The surface covered by this binder runs from an exposed helix of the target, across neighbouring strands and loops, to a second helix near the end of the chain. The target is ribosome-binding factor A from Chloroflexota, and the binder is a 76-residue minibinder built on two helices. All structures and outcomes here come from computational prediction, and none has been confirmed by experiment.

Target sequence: MDDRRIKKINDLLQEELGWLITTELKDPRLSLLLTVTKVISNKDLKSAKIMVSVMGSPEEQQNAIKALNDASGYIHNELKSKIRLRYLPYLKFLLDDSIDNLINLPNTAD

Starting binder sequence: NDDDDPGSPDGRERRRRRDIRQYKIDIRKFRATIRLLNRLLEESGSPVNIYELRLRIAELKRFIRHARRKIRALEQ

Computed backbone of the complex, before any changes:
């Protein structure tokens, strides 16, 4: 698949997931400040990694990511009804810690 | 039946008005959240927290622009 088309799909998923999480999910672990920062789809669009920035302690961050992955089936179904894509990838949510790398030296967060 | 039929003219108009109302509520909530996040930003000394607060504020501003576009389209 063309890289420009995958990028358009990733941008669409990022916006729709951000909106859905912000307006529709009620899990208390998701009450933290949380932003979908990047979507990385596989070339075959069977799966996508959803990078999420979460303001909180490491434990709160882990709990938020667990809550999103626990809800991934529900999120997938809700997103399917909103988006007219032939392929809707399986979603895996991962913590985005990229700002830690920008602020810290390469070895400090490890 | 016309009242419950989302495809009828009356059903489409009720859904249209409900959607506009919901987007307006969402915009008000997003604006209130942005005001809170800006106050937290002023209090924060953490570069990680500052970056994350700014990311969330930017996202909420995009949501407001999106909701405004949807309202304009529904009002035409």
């Amino acid at each position: 698949m063309d890289d420009r088309r995958i990028k358009k799909i990733n941008d669409l998923l990022q916006e729709e997931l951000g909106w859905l999480i912000t307006t529709e999910l009620k899990d208390p672990r998701l009450s933290l400040l949380l932003t979908v920062t990047k979507v990385i789809s596989n070339k075959d669009l069977k799966s996508a990694k959803i990078m999420v920035s979460v303001m909180g302690s490491p434990e709160e961050q882990q709990n938020a990511i667990k809550a999103l992955n626990d809800a991934s089936g529900y999120i997938h179904n809700e997103l399917k009804s909103k988006i007219r894509l032939r392929y809707l990838p399986y979603l895996k949510f991962l913590l985005d810690d990229s700002i830690d790398n920008l602020i810290n030296l390469p070895n400090t967060a490890d | 039946n016309d009242d419950d039929d989302p495809g009828s003219p009356d059903g489409r108009e009720r859904r249209r008005r409900r959607d506009i109302r919901q987007y307006k509520i969402d915009i008000r909530k997003f604006r209130a959240t942005i005001r809170l996040l800006n106050r937290l930003l002023e209090e924060s000394g953490s570069p990680v927290n500052i970056y994350e607060l700014r990311l969330r504020i930017a996202e909420l501003k995009r949501f407001i622009r999106h909701a405004r576009r949807k309202i304009r389209a529904l009002e035409q």

At the start, the binder's second helix does most of the touching. Its Phe63 and His66 lie against target Trp19, Arg56 reaches target Thr22 and Leu34, and Tyr51 and Glu52 meet target Ile99 and Met55, respectively. The first helix adds Tyr23 and Phe30 beside target Trp19. Each variant is built on the incumbent, the best design so far, and compared with it. Substitutions always refer to the binder.

## Variant 1

With R56H + E59F + F63L, predicted affinity rises. His56 gives up arginine's hydrogen bond to target Thr22, keeps the one to the Leu34 backbone, and adds a bond to Thr35 and contact with Leu33. Glu59 only grazed the target, whereas Phe59 settles against Gly18, Thr35 and Val36. Glycine has no side chain, so it plausibly leaves room for a ring. Leu63 retains phenylalanine's contacts with target Gly18, Trp19 and Thr22.

The credit cannot be divided, and all three substitutions pass into the new incumbent.

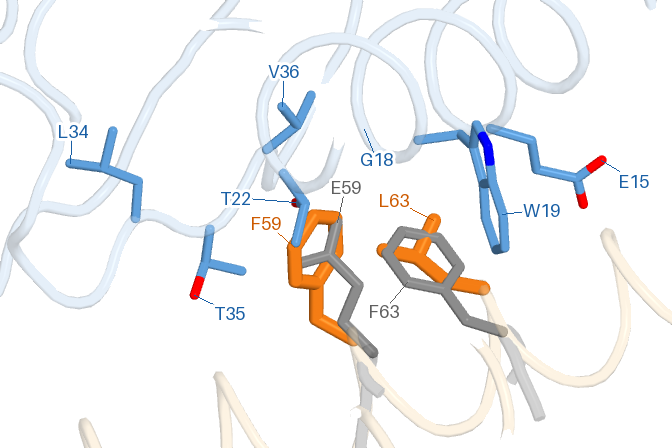
F63L and E59F near target Gly18, Trp19, Thr22, Thr35 and Val36, with old side chains in gray, new ones in orange and target residues in blue. Throughout, dashed lines are the polar contacts of just the one model drawn; some don't hold up in repeat predictions, and the text doesn't count them.

## Variant 2

The reversal L63F ranks far lower. Leu63 fits against target Gly18, Trp19 and Thr22, but with phenylalanine the complex has no reliable predicted arrangement. The starting design accommodated this ring, so context matters. One possibility is that Phe59, a helical turn away, now leaves too little space for it. Leu63 stays.

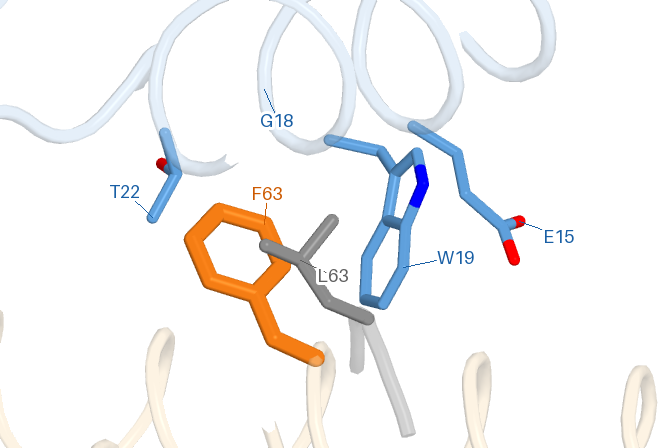
L63F beside target Glu15, Gly18, Trp19 and Thr22.

## Variant 3

L55F scores far below the incumbent. Binder Leu55 rests on the strand residues Thr35 and Thr37 of the target, and after the substitution the binder cannot be placed with confidence. A rigid ring may be too bulky for this spot, though there are no dependable new contacts to check. Leucine is kept.

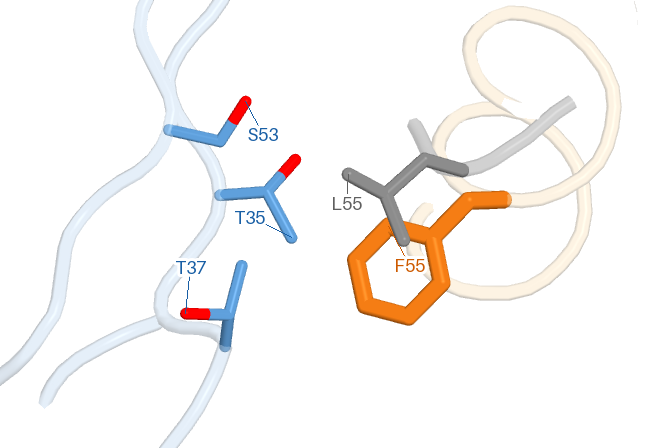
L55F with target Thr35, Thr37 and Ser53.

## Variant 4

H66F is favored by the calculation. His66 lay against target Glu15, Glu16 and Trp19 and hydrogen-bonded to Glu15. Phe66 keeps the same neighbours without that bond, and binder Arg62 loses its packing against target Gln14. The likely compensation is a more hydrophobic ring covering the tryptophan and the carbon portions of the glutamates. Phe66 is carried forward.

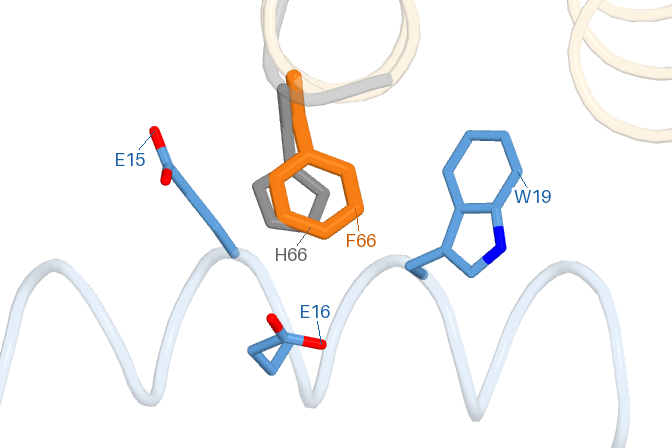
H66F next to target Glu15, Glu16 and Trp19.

## Variant 5

Predicted affinity falls sharply with P47G + E52D + F66A, and no trustworthy binding geometry remains. Pro47 had only brushed target Leu105, but Glu52 bonded to target Ser53 and leaned on Met55, which the shorter aspartate might not reach. Alanine removes the ring that just proved useful at position 66. That is a reasonable suspect, although this variant does not isolate it. The set is discarded.

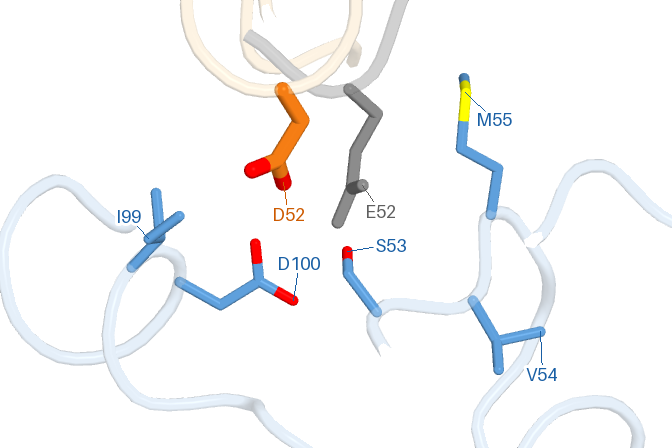
E52D among target Ser53, Val54, Met55, Ile99 and Asp100.

## Variant 6

D5N leaves predicted affinity essentially unchanged. Position 5 is in a loop near the start of the binder, and neither aspartate nor asparagine makes lasting contact with the target. Removing a charge here appears immaterial, and Asp5 remains.

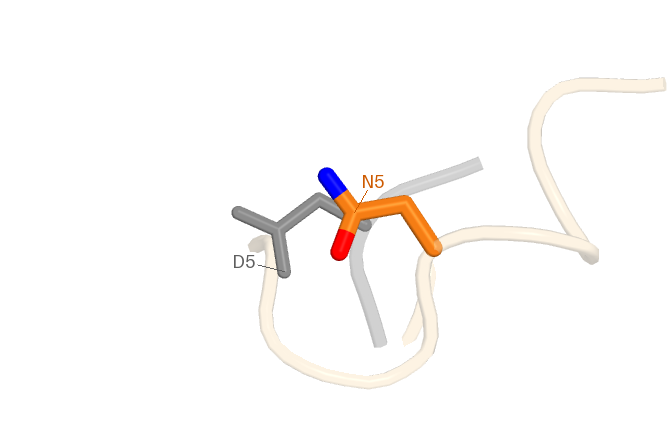
D5N, with no target residue near enough to be drawn.

## Variant 7

F30I + L55F + R69A ranks much lower. Ile30 still touches target Trp19 and Thr22 but loses Thr23, and Ala69 cannot form arginine's salt bridge to target Glu15. Phe55 keeps target Thr35 and Thr37 and reaches Ile99, while binder Glu52 loses its bond to target Ser53 and sits near the like-charged Asp100. L55F was damaging alone, so it may explain much of the drop. Nothing is retained.

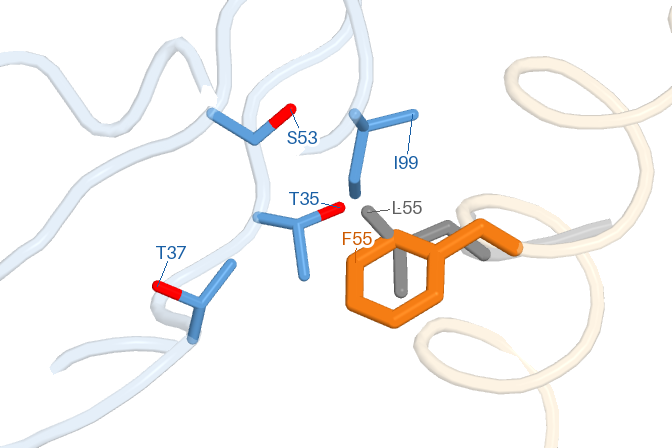
L55F with target Thr35, Thr37, Ser53 and Ile99.

## Variant 8

For Y51R + R54H + F59Y, predicted affinity is lower. Tyr51 lay against target Ile99, which Arg51 hardly reaches, and position 54 has no persistent target contact in either form. Tyr59 preserves the ring's contacts and adds hydrogen bonds to target Thr22 and the Gly18 backbone.

New hydrogen bonds thus do not guarantee a gain. The cost could lie in burying the hydroxyl or in losing hydrophobic contact at position 51. The incumbent stands.

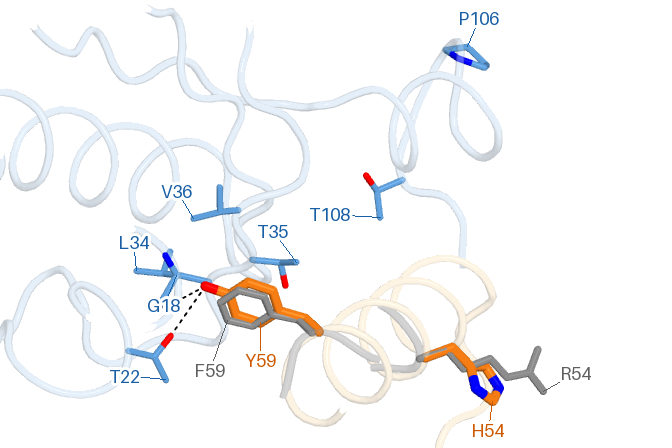
F59Y and R54H, with target residues including Gly18, Thr22, Thr35 and Val36.

## Variant 9

The calculation strongly disfavors V48L + H56I + F59E and finds no convincing placement for the binder. Val48 had touched target Ile99. Isoleucine cannot make the hydrogen bonds of His56 to target Leu34 and Thr35, and glutamate puts a charge where Phe59 covered target Gly18 and Val36. Either change could be costly, and all three are dropped.

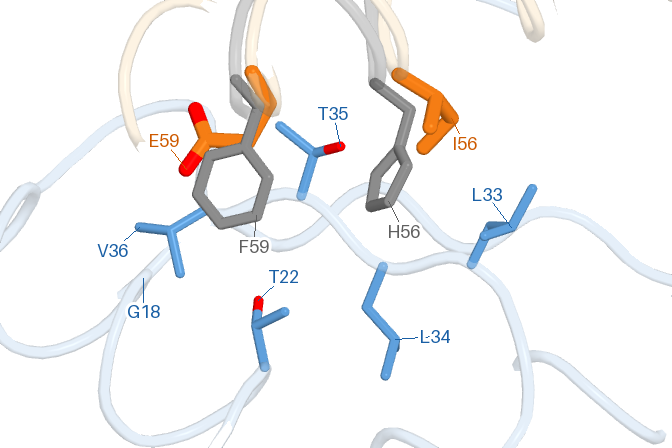
F59E and H56I near target Gly18, Leu33, Leu34, Thr35 and Val36.

## Variant 10

R69N scores below the incumbent. Arg69 forms a salt bridge with target Glu15, whereas the shorter, neutral asparagine makes no sustained contact. Because the substitution stands alone, it suggests that this charge pair contributes even at the rim of the interface. Arg69 is kept.

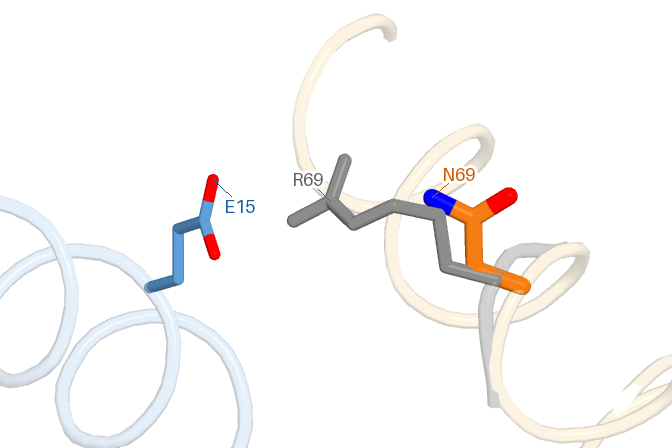
R69N and target Glu15.

## Variant 11

Y51L + E52K + F59W ranks about level with the incumbent. Leu51 touches target Ile103 as well as Ile99. Lys52 trades the bond to target Ser53 for one to the Val54 backbone and forms a salt bridge with Asp100. Trp59 extends the ring's reach to target Gln14.

Meanwhile, binder Leu55 loses target Thr37, and binder Leu63 loses target Thr22. Gains and losses may cancel, and the variant is not adopted.

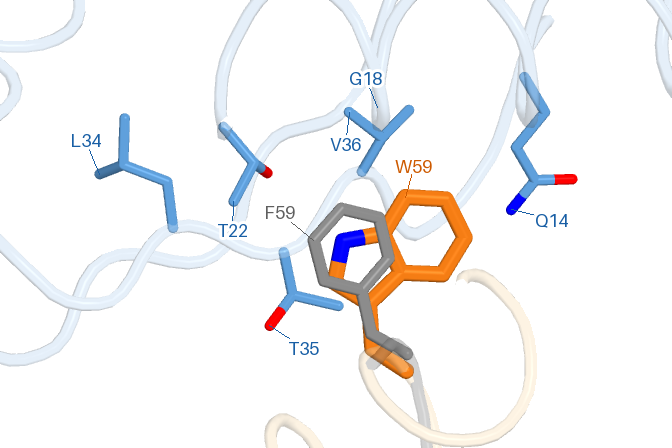
F59W with target Gln14, Gly18, Thr35 and Val36.

## Variant 12

With F30W + L37M + F66N, predicted affinity is far lower, and the modelled complex is too uncertain to read. Phe30 and Phe66 both bordered target Trp19, while Leu37 only skimmed target Leu33. Tryptophan may crowd the first site, and asparagine replaces the ring at the second with a small polar group. Their effects cannot be separated, and the incumbent is unchanged.

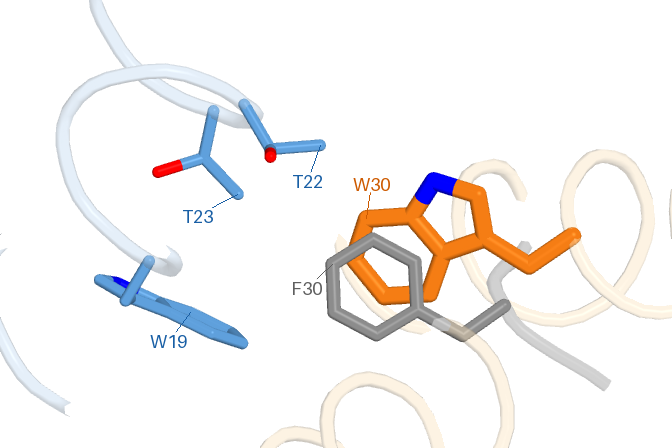
F30W beside target Trp19, Thr22 and Thr23.

## Variant 13

Y51M scores about the same as the incumbent. Methionine takes over tyrosine's contact with target Ile99, so a flexible hydrophobic chain seems to serve as well as a ring. Binder Glu52 also loses its bond to target Ser53 and lies near Asp100, with no evident net penalty. Tyr51 stays.

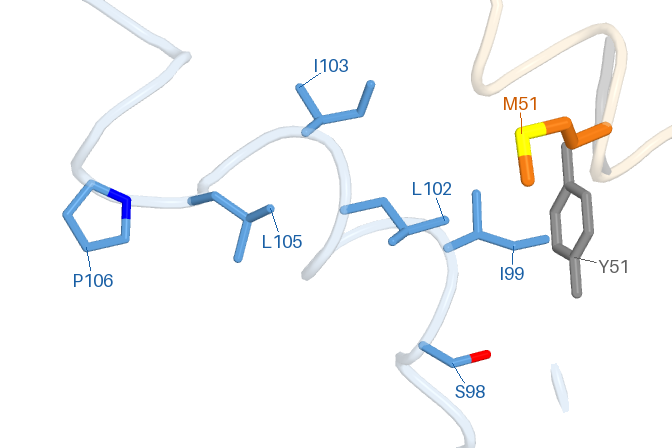
Y51M near target Ile99, Leu102 and Ile103.

## Variant 14

L55F, now in a binder carrying Phe66, again ranks far lower. The ring keeps leucine's contacts with target Thr35 and Thr37 and adds Ile99. Binder Asn49 shifts from target Met55 to Ile103, and binder Glu52 sits close to target Asp100.

A similar charge approach was tolerated in variant 13, so the contacts do not fully explain the loss. The bulkier residue may disturb how the helix sits. Leu55 remains.

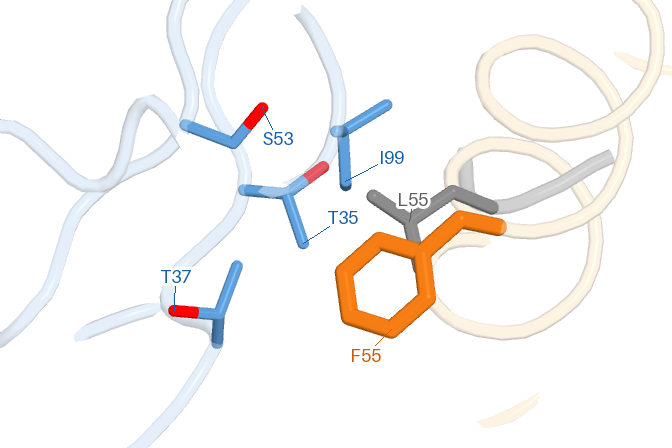
L55F against target Thr35, Thr37 and Ile99.

## Variant 15

Predicted affinity falls steeply for L37V + L63F + F66L. Val37 makes firmer contact with target Leu33, but Phe63 loses target Thr22 and Leu66 loses target Glu16. Binder Phe59 also comes away from target Gly18, consistent with crowding between the rings at 59 and 63. Since L63F was harmful alone, the other substitutions cannot be judged here. None is kept.

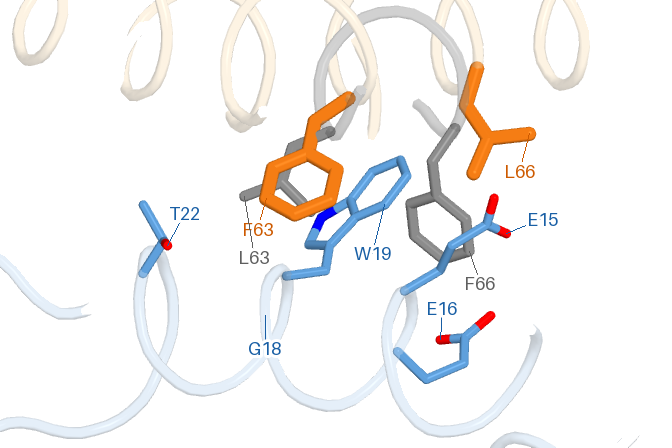
L63F and F66L along target Glu15, Glu16, Gly18, Trp19 and Thr22.

## Variant 16

F30N + L55Y + R69H is heavily disfavored by the calculation, which leaves the binder's position unresolved. Asparagine removes a hydrophobic neighbour of target Trp19, tyrosine brings another ring to target Thr35 and Thr37, and histidine is unlikely to sustain the salt bridge to target Glu15. The latter two echo earlier single losses. The set is rejected.

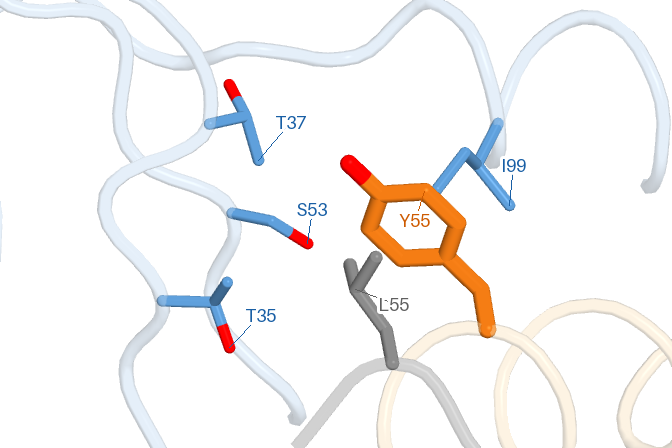
L55Y with target Thr35, Thr37, Ser53 and Ile99.

## Variant 17

Predicted affinity holds roughly steady with L55Q. Glutamine keeps contact with target Thr35, loses Thr37 and hydrogen-bonds to Ser53, while binder Glu52 loses its own bond to that serine. Set beside the aromatic substitutions, this suggests that position 55 is more sensitive to bulk and shape than to polarity. With no gain, leucine stays.

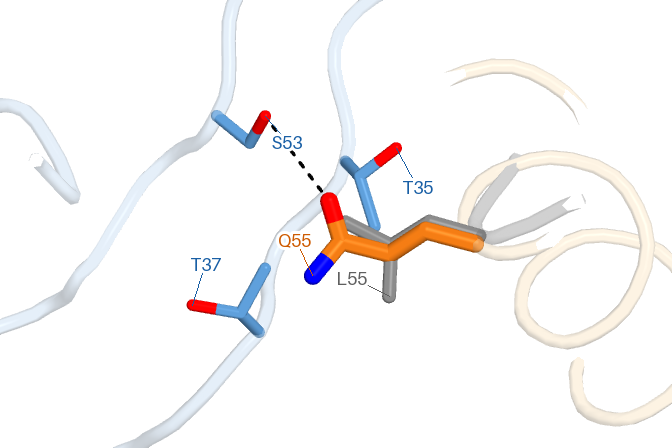
L55Q near target Thr35, Thr37 and Ser53.

## Variant 18

F30L + E52L + A67G ranks higher. Leu30 keeps target Trp19 but releases Thr22 and Thr23, and binder Asp26 now touches that Thr23. Gly67 has only marginal contact with target Trp19, which alanine had lain against. Leu52 forfeits the bond to target Ser53 and stays against Met55.

The mostly reduced contacts do not explain the gain. Leucine may suit target Met55 better and removes a negative charge near Asp100, but no variant tests it alone. All three substitutions enter the incumbent.

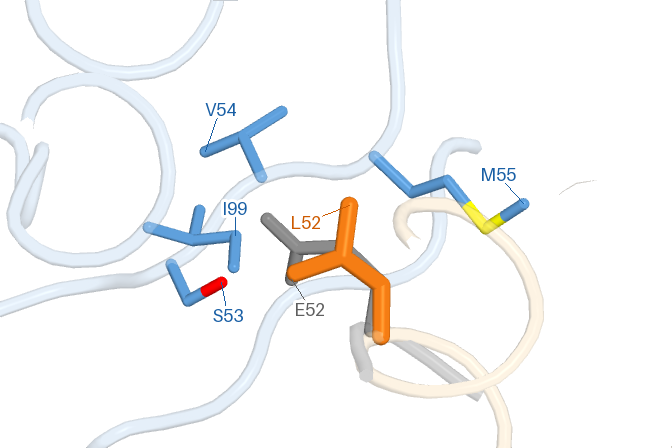
E52L among target Ser53, Val54, Met55 and Ile99.

## Variant 19

L63A scores far below the new incumbent. Leucine covered target Gly18, Trp19 and Thr22, whereas alanine scarcely reaches the last two. Binder Phe59 and Leu60 pick up target Thr22, but binder Arg62 loses its bond to target Gln14 and its packing against Glu15. Alanine probably underfills a site that phenylalanine overfills when Phe59 is present. Leu63 is retained.

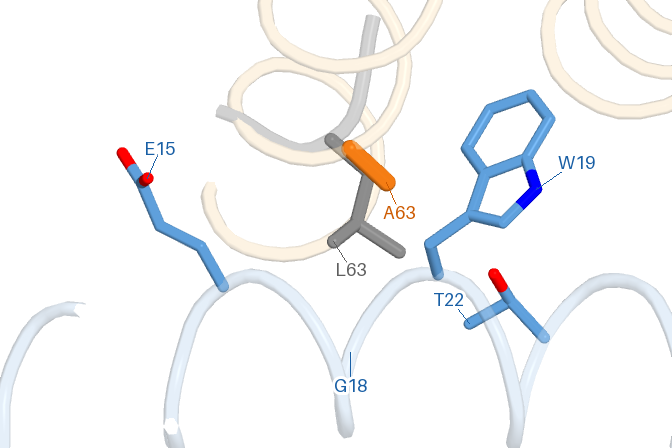
L63A beside target Glu15, Gly18, Trp19 and Thr22.

## The resulting design

The best design overall is variant 18, which carries F30L + E52L + R56H + E59F + F63L + H66F + A67G. Its predicted affinity is far higher than that of the starting binder, and its interface is modelled with confidence.

Final binder sequence: NDDDDPGSPDGRERRRRRDIRQYKIDIRKLRATIRLLNRLLEESGSPVNIYLLRLHIAFLKRLIRFGRRKIRALEQ

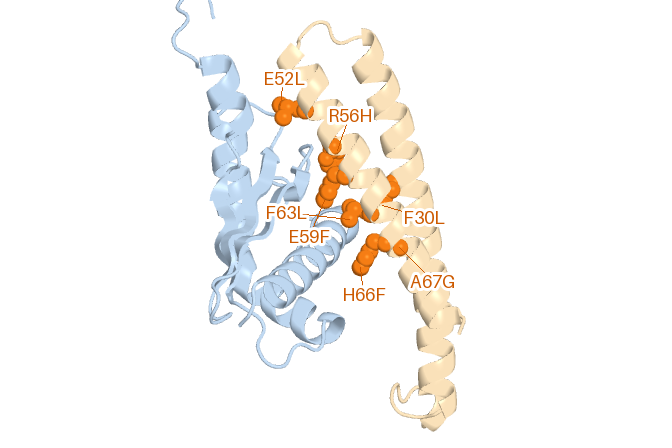
The whole final complex, with the target pale blue, the binder pale orange and side chains that differ from the start shown as orange spheres.

## What the target asks of a binder

The predictions favor hydrophobic cover over target Gly18 and Trp19, supplied by one face of the binder's second helix. Phenylalanine at binder position 66 and leucine at 63 have the clearest support, each from single substitutions. Phenylalanine at 59 bridges target Gly18 and the strand, and His56 hydrogen-bonds to target Leu34 and Thr35, although neither was tested alone.

At the acidic rim, the models favor positive partners. Binder Arg69 and Arg62 pair with target Glu15, and binder Lys70 with target Glu16, though only Arg69 was tested directly. Toward target Met55 and Ile99, the binder has more freedom: position 51 accepts tyrosine or methionine, and 52 carries leucine in the best design. Position 55 suits a medium-sized side chain such as leucine or glutamine.

The calculations argue against an aromatic ring at binder position 55, against alanine at 63 or phenylalanine there alongside Phe59, and against giving up the salt bridge at 69. Replacing Phe66 with a smaller residue also looks risky, though that evidence comes only from combined substitutions.